Mutations in a minibinder designed against ribosomal RNA large subunit methyltransferase H

The starting design is an 84-residue minibinder that lays two helices across a mostly helical surface of its target, ribosomal RNA large subunit methyltransferase H from Eubacteriales. All structures and outcomes described here are computed predictions, not measurements, and real binding may differ.

Target sequence: MLKIDLIVLGKIKEKYLNEAIDEYKKRISRFASLNIIELKDRDKPDKLSDAELDKIIDEESEEILTKIDEQSFVITLEIAGKLLTSEEFAEEIKNVSVRGYSKITLIIGGSNGFNKKVSNKADLKLSFGRMTMNHKLMRVVLMEQIFRCFKIINGEAYHK

Starting binder sequence: NEQDEEDEEEFGALLRFYIRVVKDAREDIEEARERIEENGGDEELLEELEEAKEYEELFRRLRDLYAADLMAAMRRRREHERRR

Structure prediction before any mutation:
């Protein structure tokens, strides 16, 4: 069974966002072993110099790096990443096993994003669009796309 | 077939789920609007309202998506049954 680590920053407080994530976690569980690794995001003052913000980003990024399994296929969510349809994303996930990986690590940055060290770990840089999105919403959208990806993969296998 | 039955169950459950959470998000929007009308909106309350609207919009899109997915799965099952 494929293993998926999802590294995210910050706790979701909104009830229906947590319910959506829990619903997808349940529905994904028959296809993959999903593990959500929730890291603390740092509180920041209202105004920061560029250097102070970079330090926060670097500290969060080092924590992300400690959680990446070195043998996993790494996918980062980045605005400048590849724009894929659901079908294209499903094909990428299907090919992970063909490439010899048994684990995927998906990474969503917090409100500050992440640094180039994290980005350079990516085997695939994925984008949901060029506009910024609330990272808590991005977490829900990613979970929906993971579920849809397995529905597509299983539909293709069954109908062949 | 078994895949089409699983699709119908899962897409149906997700459709019902999103119908429920759209309703809940709309109630939160109305409550926030009432508080703003009664007490004036501070920055935090206005942000709360805008976030609730963003969540409701996403859930509406997902509700409609799963409605379409459910309809497609039902069509596939009916077509499969006719071919038996």
């Amino acid at each position: 069974m494929l293993k998926i680590d999802l590294i995210v920053l910050g706790k979701i407080k909104e009830k229906y966002l947590n319910e959506a994530i829990d619903e997808y976690k349940k529905r994904i569980s028959r296809f993959a072993s999903l593990n959500i690794i929730e890291l603390k995001d740092r509180d920041k003052p209202d105004k920061l110099s560029d250097a102070e913000l970079d330090k926060i980003i670097d500290e969060e990024s080092e924590e992300i790096l400690t959680k990446i399994d070195e043998q996993s296929f790494v996918i980062t969510l980045e605005i400048a990443g590849k724009l894929l349809t659901s079908e294209e994303f499903a094909e990428e996930i299907k090919n992970v096993s063909v490439r010899g990986y048994s684990k995927i690590t998906l990474i969503i940055g917090g409100s500050n994003g992440f640094n180039k060290k994290v980005s350079n770990k990516a085997d695939l840089k994925l984008s949901f669009g060029r506009m910024t999105m609330n990272h808590k919403l991005m977490r829900v959208v990613l979970m929906e796309q993971i579920f849809r990806c397995f529905k597509i993969i299983n539909g293709e296998a069954y109908h062949k | 077939n078994e895949q089409d039955e699983e699709d119908e169950e899962e897409f149906g459950a997700l459709l019902r789920f999103y119908i429920r959470v759209v309703k809940d998000a709309r109630e939160d929007i109305e409550e926030a609007r009432e508080r703003i009308e009664e007490n004036g909106g501070d920055e935090e309350l206005l942000e709360e309202l805008e976030e609730a609207k963003e969540y409701e919009e996403l859930f509406r899109r997902l509700r409609d998506l799963y409605a379409a997915d459910l309809m497609a799965a039902m069509r596939r099952r009916r077509e499969h049954e006719r071919r038996r």

Target residues are always identified as such, and all others belong to the binder. On helix 1, F11 and L14 rest against target F147, Y18 hydrogen-bonds to target Y24, and V21 and A25 flank target Y16. On helix 2, Y55, L58 and F59 cover a largely nonpolar patch formed by target Y16, L17, L137, V140 and V141. Acidic side chains around this core pair with target R27, R30, R148 and K151. Each mutant is compared with the parent sequence, meaning the best design up to that point.

1. A68R, on helix 2, gives a far poorer predicted binder. Neither the alanine nor the arginine holds a lasting contact with the target, so the contacts do not explain why a long, positively charged side chain costs so much here. A68 is retained.

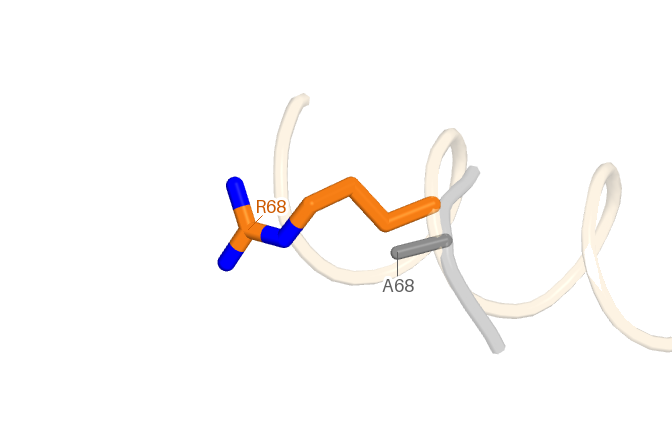
A68R, with the old side chain in gray and the new one in orange; target residues, blue in the close-ups, are too distant to be drawn here. These views use one predicted model apiece and draw its polar contacts as dashes; the description keeps to bonds found in a majority of the models.

2. V21Y, on helix 1, is a much poorer predicted binder and is discarded. The valine sits against target Y16, whereas the mutant cannot be placed reliably on the target. A bulky phenol ring may not fit the space beside that target tyrosine.

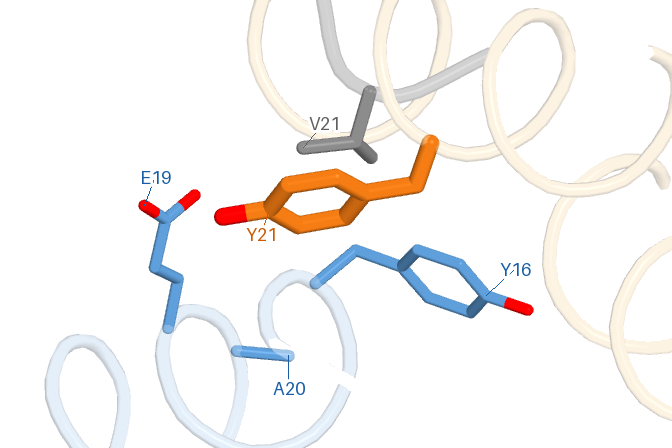
V21Y with target Y16, E19 and A20.

3. F59H, on helix 2, makes a far poorer predicted binder. The phenylalanine lies against target Y16 and L17, and with histidine the binding mode becomes uncertain. The smaller, more polar ring probably suits this hydrophobic patch less well, and F59 stays.

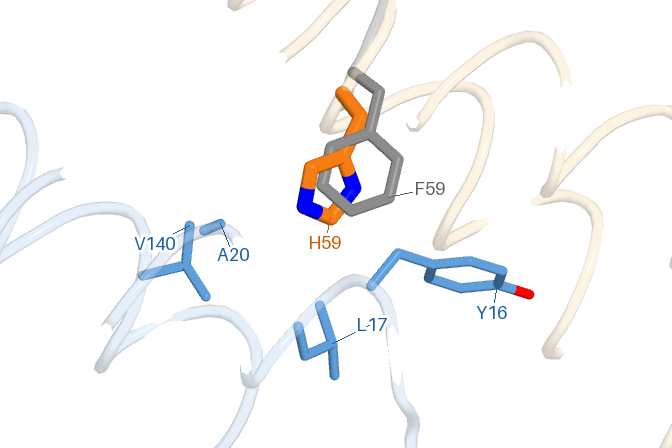
F59H overlaid on the parent's pose, with target Y16, L17, A20 and V140.

4. D4F, near the start of helix 1, yields a better predicted binder. Neither residue touches the target consistently. Elsewhere, E51 gains a hydrogen bond to target N134 and Y66 loses contact with target F147. Removing a charge from a very acidic stretch may help indirectly, but the contacts offer no clear cause. D4F enters the parent sequence.

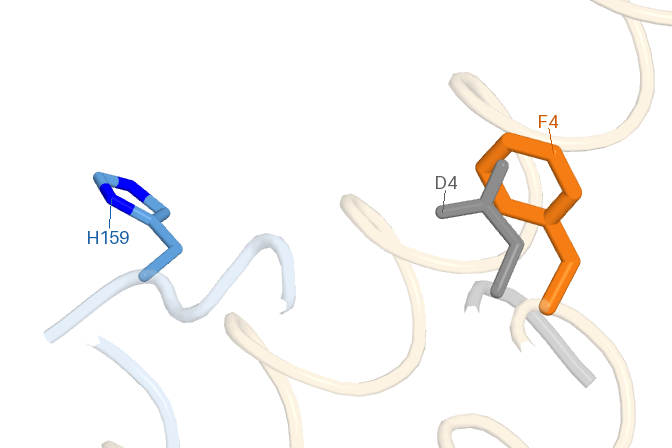
D4F with target H159.

5. F11A, on helix 1, is a far poorer predicted binder. The phenylalanine ring lies against target F147 and K151, and cutting it back to a methyl group leaves no dependable placement for the binder. The ring appears to anchor this end of the helix, and it is kept.

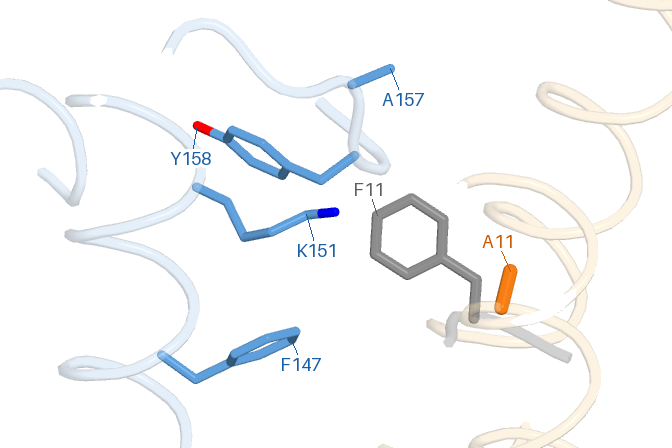
F11A with target F147, K151, A157 and Y158.

6. E6H and Y18L, both on helix 1, together give a poorer predicted binder. The salt bridge from E6 to target R30 dwindles to a glancing contact, and leucine keeps neither the hydrogen bond nor the ring contact that Y18 makes with target Y24. Among other shifts, D7 gains contacts with target A157, while D28 and Y55 lose hydrogen bonds to the target. Either mutation could be responsible, and neither is adopted.

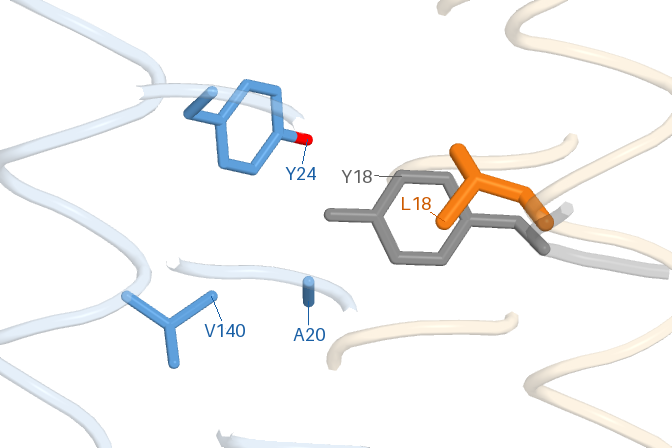
Y18L with target A20, Y24 and V140.

7. Y18F produces a poorer predicted binder. The ring still meets target Y24 and also touches target A20, but without the hydroxyl it cannot form the hydrogen bond. That bond plausibly matters, since both replacements tried here lack it, although the salt bridge from E6 to target R30 also disappears in both mutants. Y18 remains.

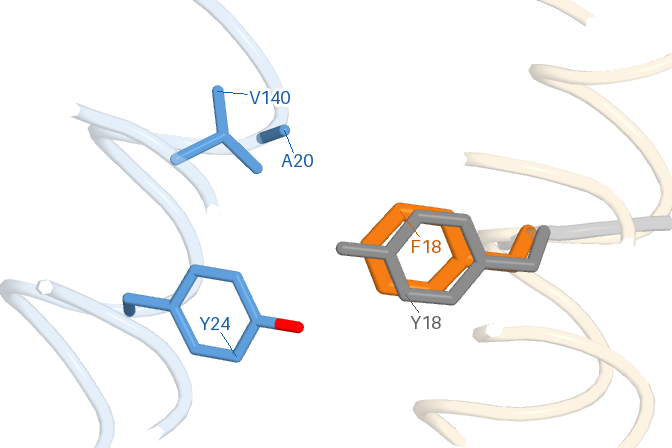
Y18F with target A20, Y24 and V140.

8. F11R with D28F, both on helix 1, is a far poorer predicted binder. In the parent sequence, F11 contacts target F147 and K151, and D28 hydrogen-bonds to target Y16; the mutant has no reliable docked position. Given the F11A result, losing the ring could be enough, and arginine would bring positive charge near target K151. The effect of D28F cannot be separated, and both mutations are dropped.

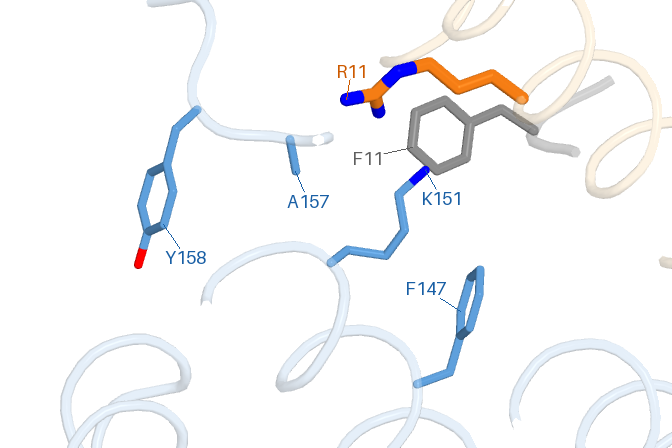
F11R with target F147, K151, A157 and Y158.

9. A25V on helix 1 and Y55I on helix 2 together make a better predicted binder. Valine keeps the contact with target Y16 and offers more nonpolar surface. Isoleucine still touches target E14 and L17, but gives up the tyrosine's hydrogen bond to the former and its contacts with target Y16 and L137. Nearby, L58 gains contact with target V140, while V21 loses contact with target Y16. The pair may let the helices settle more favorably, though neither mutation can be credited alone. Both are carried forward.

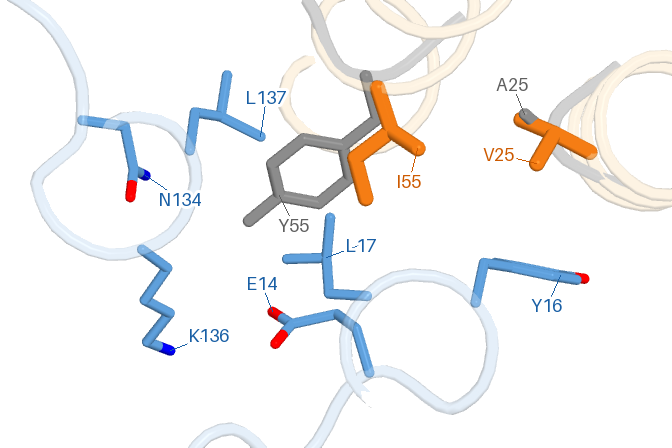
Y55I and A25V with target E14, Y16, L17, N134, K136 and L137.

10. E54Q, on helix 2, leaves predicted binding about the same. Glutamate and glutamine both only graze target N134 and L137, so the charge at this peripheral position seems to matter little. The parent sequence is unchanged.

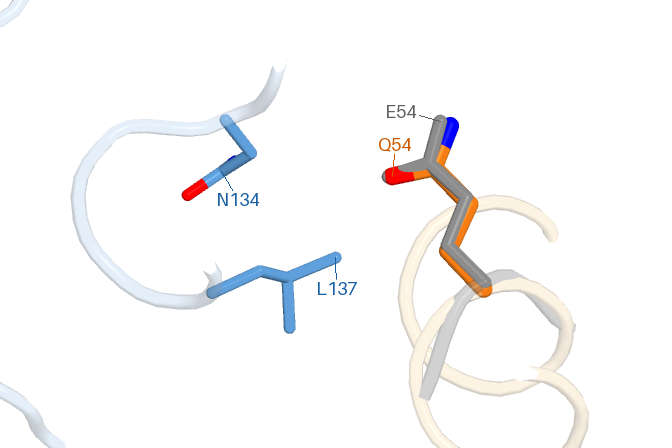
E54Q with target N134 and L137.

11. L65R, on helix 2, is a comparable predicted binder and is not adopted. Like leucine, the arginine lies against target R148, although it brings two positive charges together. Its aliphatic stem may preserve enough packing to offset any repulsion.

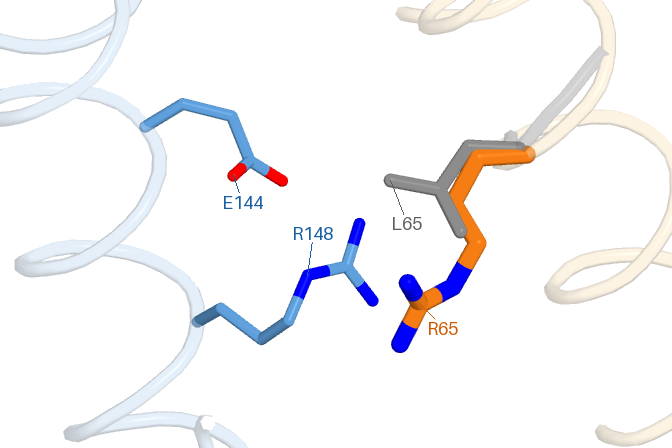
L65R with target E144 and R148.

12. Y66H, on helix 2, gives a better predicted binder. Histidine keeps the hydrogen bond to target Y24 and the contacts with target Y24 and E144, but no longer hydrogen-bonds to the glutamate. On helix 1, D7 gains a hydrogen bond to the backbone of target A157, Q3 shifts from target Y158 to target E156, and E10 loses a salt bridge to target R27. As the site itself gains no contact, the smaller ring may help by letting the binder reseat. Y66H joins the parent sequence.

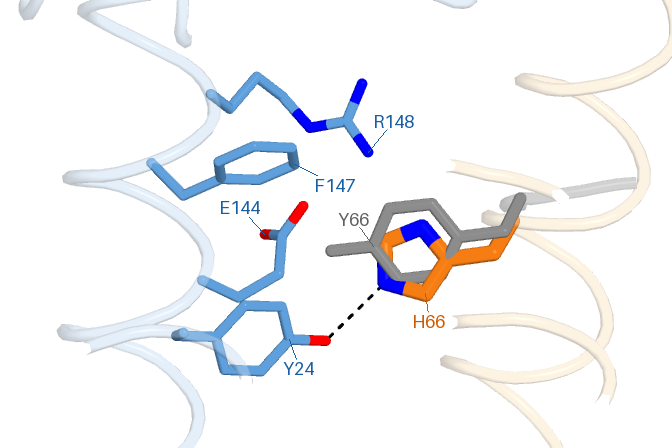
Y66H with target Y24, E144, F147 and R148.

13. L58V, on helix 2, makes little difference to predicted binding. Leucine spans target L137, V140 and V141, while the shorter valine reaches only the first of these. Full coverage of this patch appears dispensable, but with no gain, L58 stays.

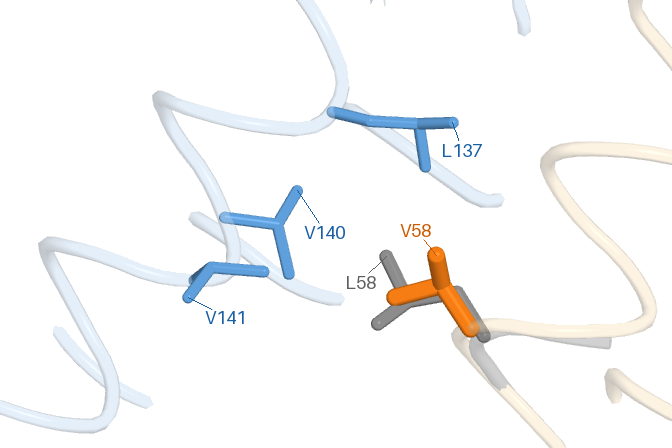
L58V with target L137, V140 and V141.

14. F11Y is about as good a predicted binder as the parent sequence. Tyrosine keeps the contacts with target F147, K151 and A157, loses the one with target Y158, and adds a hydrogen bond to the backbone of target A157. Set beside the alanine and arginine mutants, this suggests that the aromatic ring is what counts. F11 is retained.

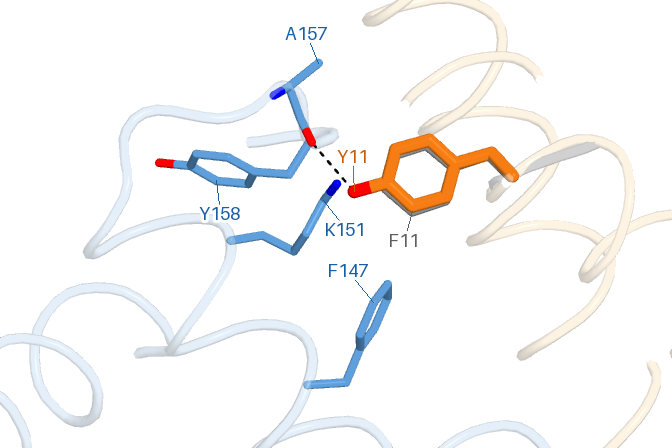
F11Y with target F147, K151, A157 and Y158.

15. R76L, late in helix 2, leaves predicted binding essentially unchanged and is not kept. Leucine still touches target A157 but cannot make the arginine's hydrogen bonds to the backbone of target G155 and E156. These bonds to a loop may be worth little because water competes for them.

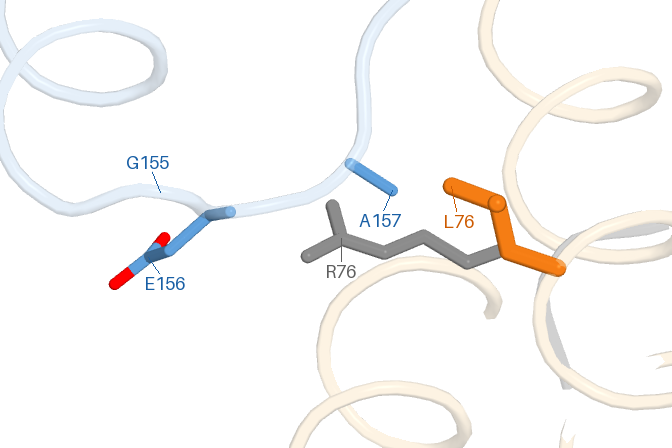
R76L with target G155, E156 and A157.

16. V21L gives a similar predicted binder. Leucine rests against target Y16 as valine does, while E10 regains its salt bridge to target R27 and L14 loses contact with target Y24. The position seems to accept a slightly larger aliphatic group, in contrast to the tyrosine tried in the starting design. V21 stays.

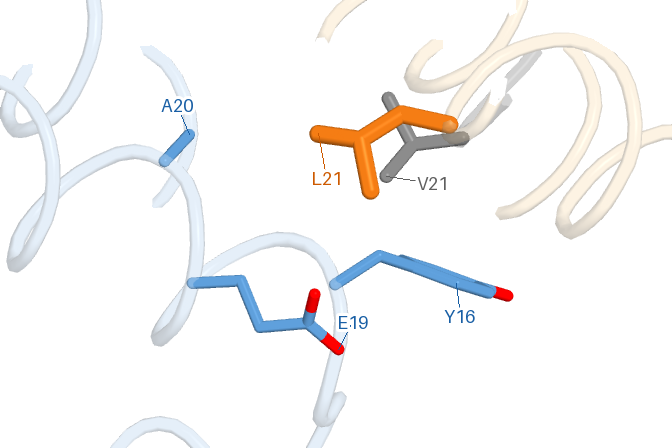
V21L with target Y16, E19 and A20.

17. N1S, at the binder's amino terminus, has no appreciable effect on predicted binding. Although N1 meets target Y158 in the starting design, it has no persistent contact in the current parent sequence, and serine makes none either. The mutation is not carried forward.

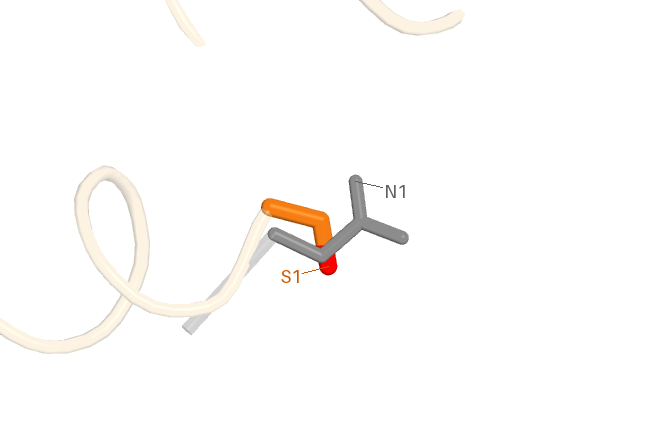
N1S, with no target residue near enough to be drawn.

18. F11Y combined with L65R is an equivalent predicted binder. Tyrosine holds on to target F147 and K151 but loses the contacts with target A157 and Y158. Arginine stays against target R148 despite their like charges and adds a salt bridge to target E144, which H66 no longer touches. Two individually neutral mutations thus remain neutral together, and neither is kept.

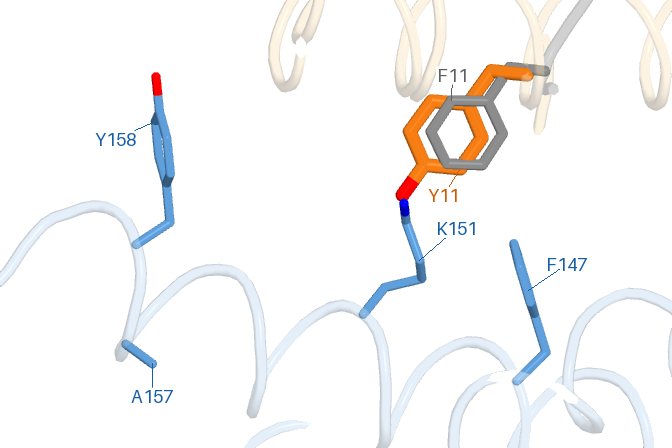
F11Y in the double mutant, with target F147, K151, A157 and Y158.

The best design overall is mutant 12, which carries D4F, A25V, Y55I and Y66H. It is a far better predicted binder than the starting design, and its interface is modelled with confidence.

Final binder sequence: NEQFEEDEEEFGALLRFYIRVVKDVREDIEEARERIEENGGDEELLEELEEAKEIEELFRRLRDLHAADLMAAMRRRREHERRR

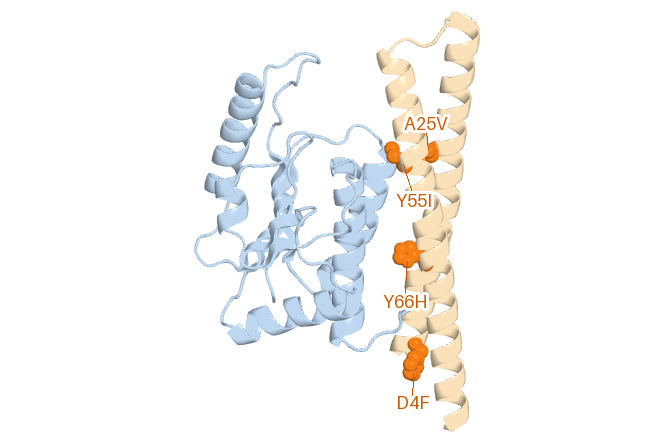
The final complex, with the target in pale blue, the binder in pale orange and the side chains that differ from the start as orange spheres.

Against this target, the predictions favor an interface carried by aromatic side chains: phenylalanine or tyrosine at binder position 11 against target F147 and K151, phenylalanine at 59 against target Y16 and L17, and tyrosine at 18 with histidine at 66, both hydrogen-bonded to target Y24. Around target Y16 and L17 they also favor compact aliphatic residues, namely valine or leucine at 21 and the pairing of V25 with I55. Acidic D7, E10 and D69 complement target R30, K151 and R148, although no mutant tests them. Phenylalanine is preferred to aspartate at 4 without an evident contact, while positions 1, 54, 58, 65 and 76 tolerate the replacements tried. The changes to avoid are removing the ring at 11, losing the hydroxyl at 18, and introducing tyrosine at 21, histidine at 59 or arginine at 68.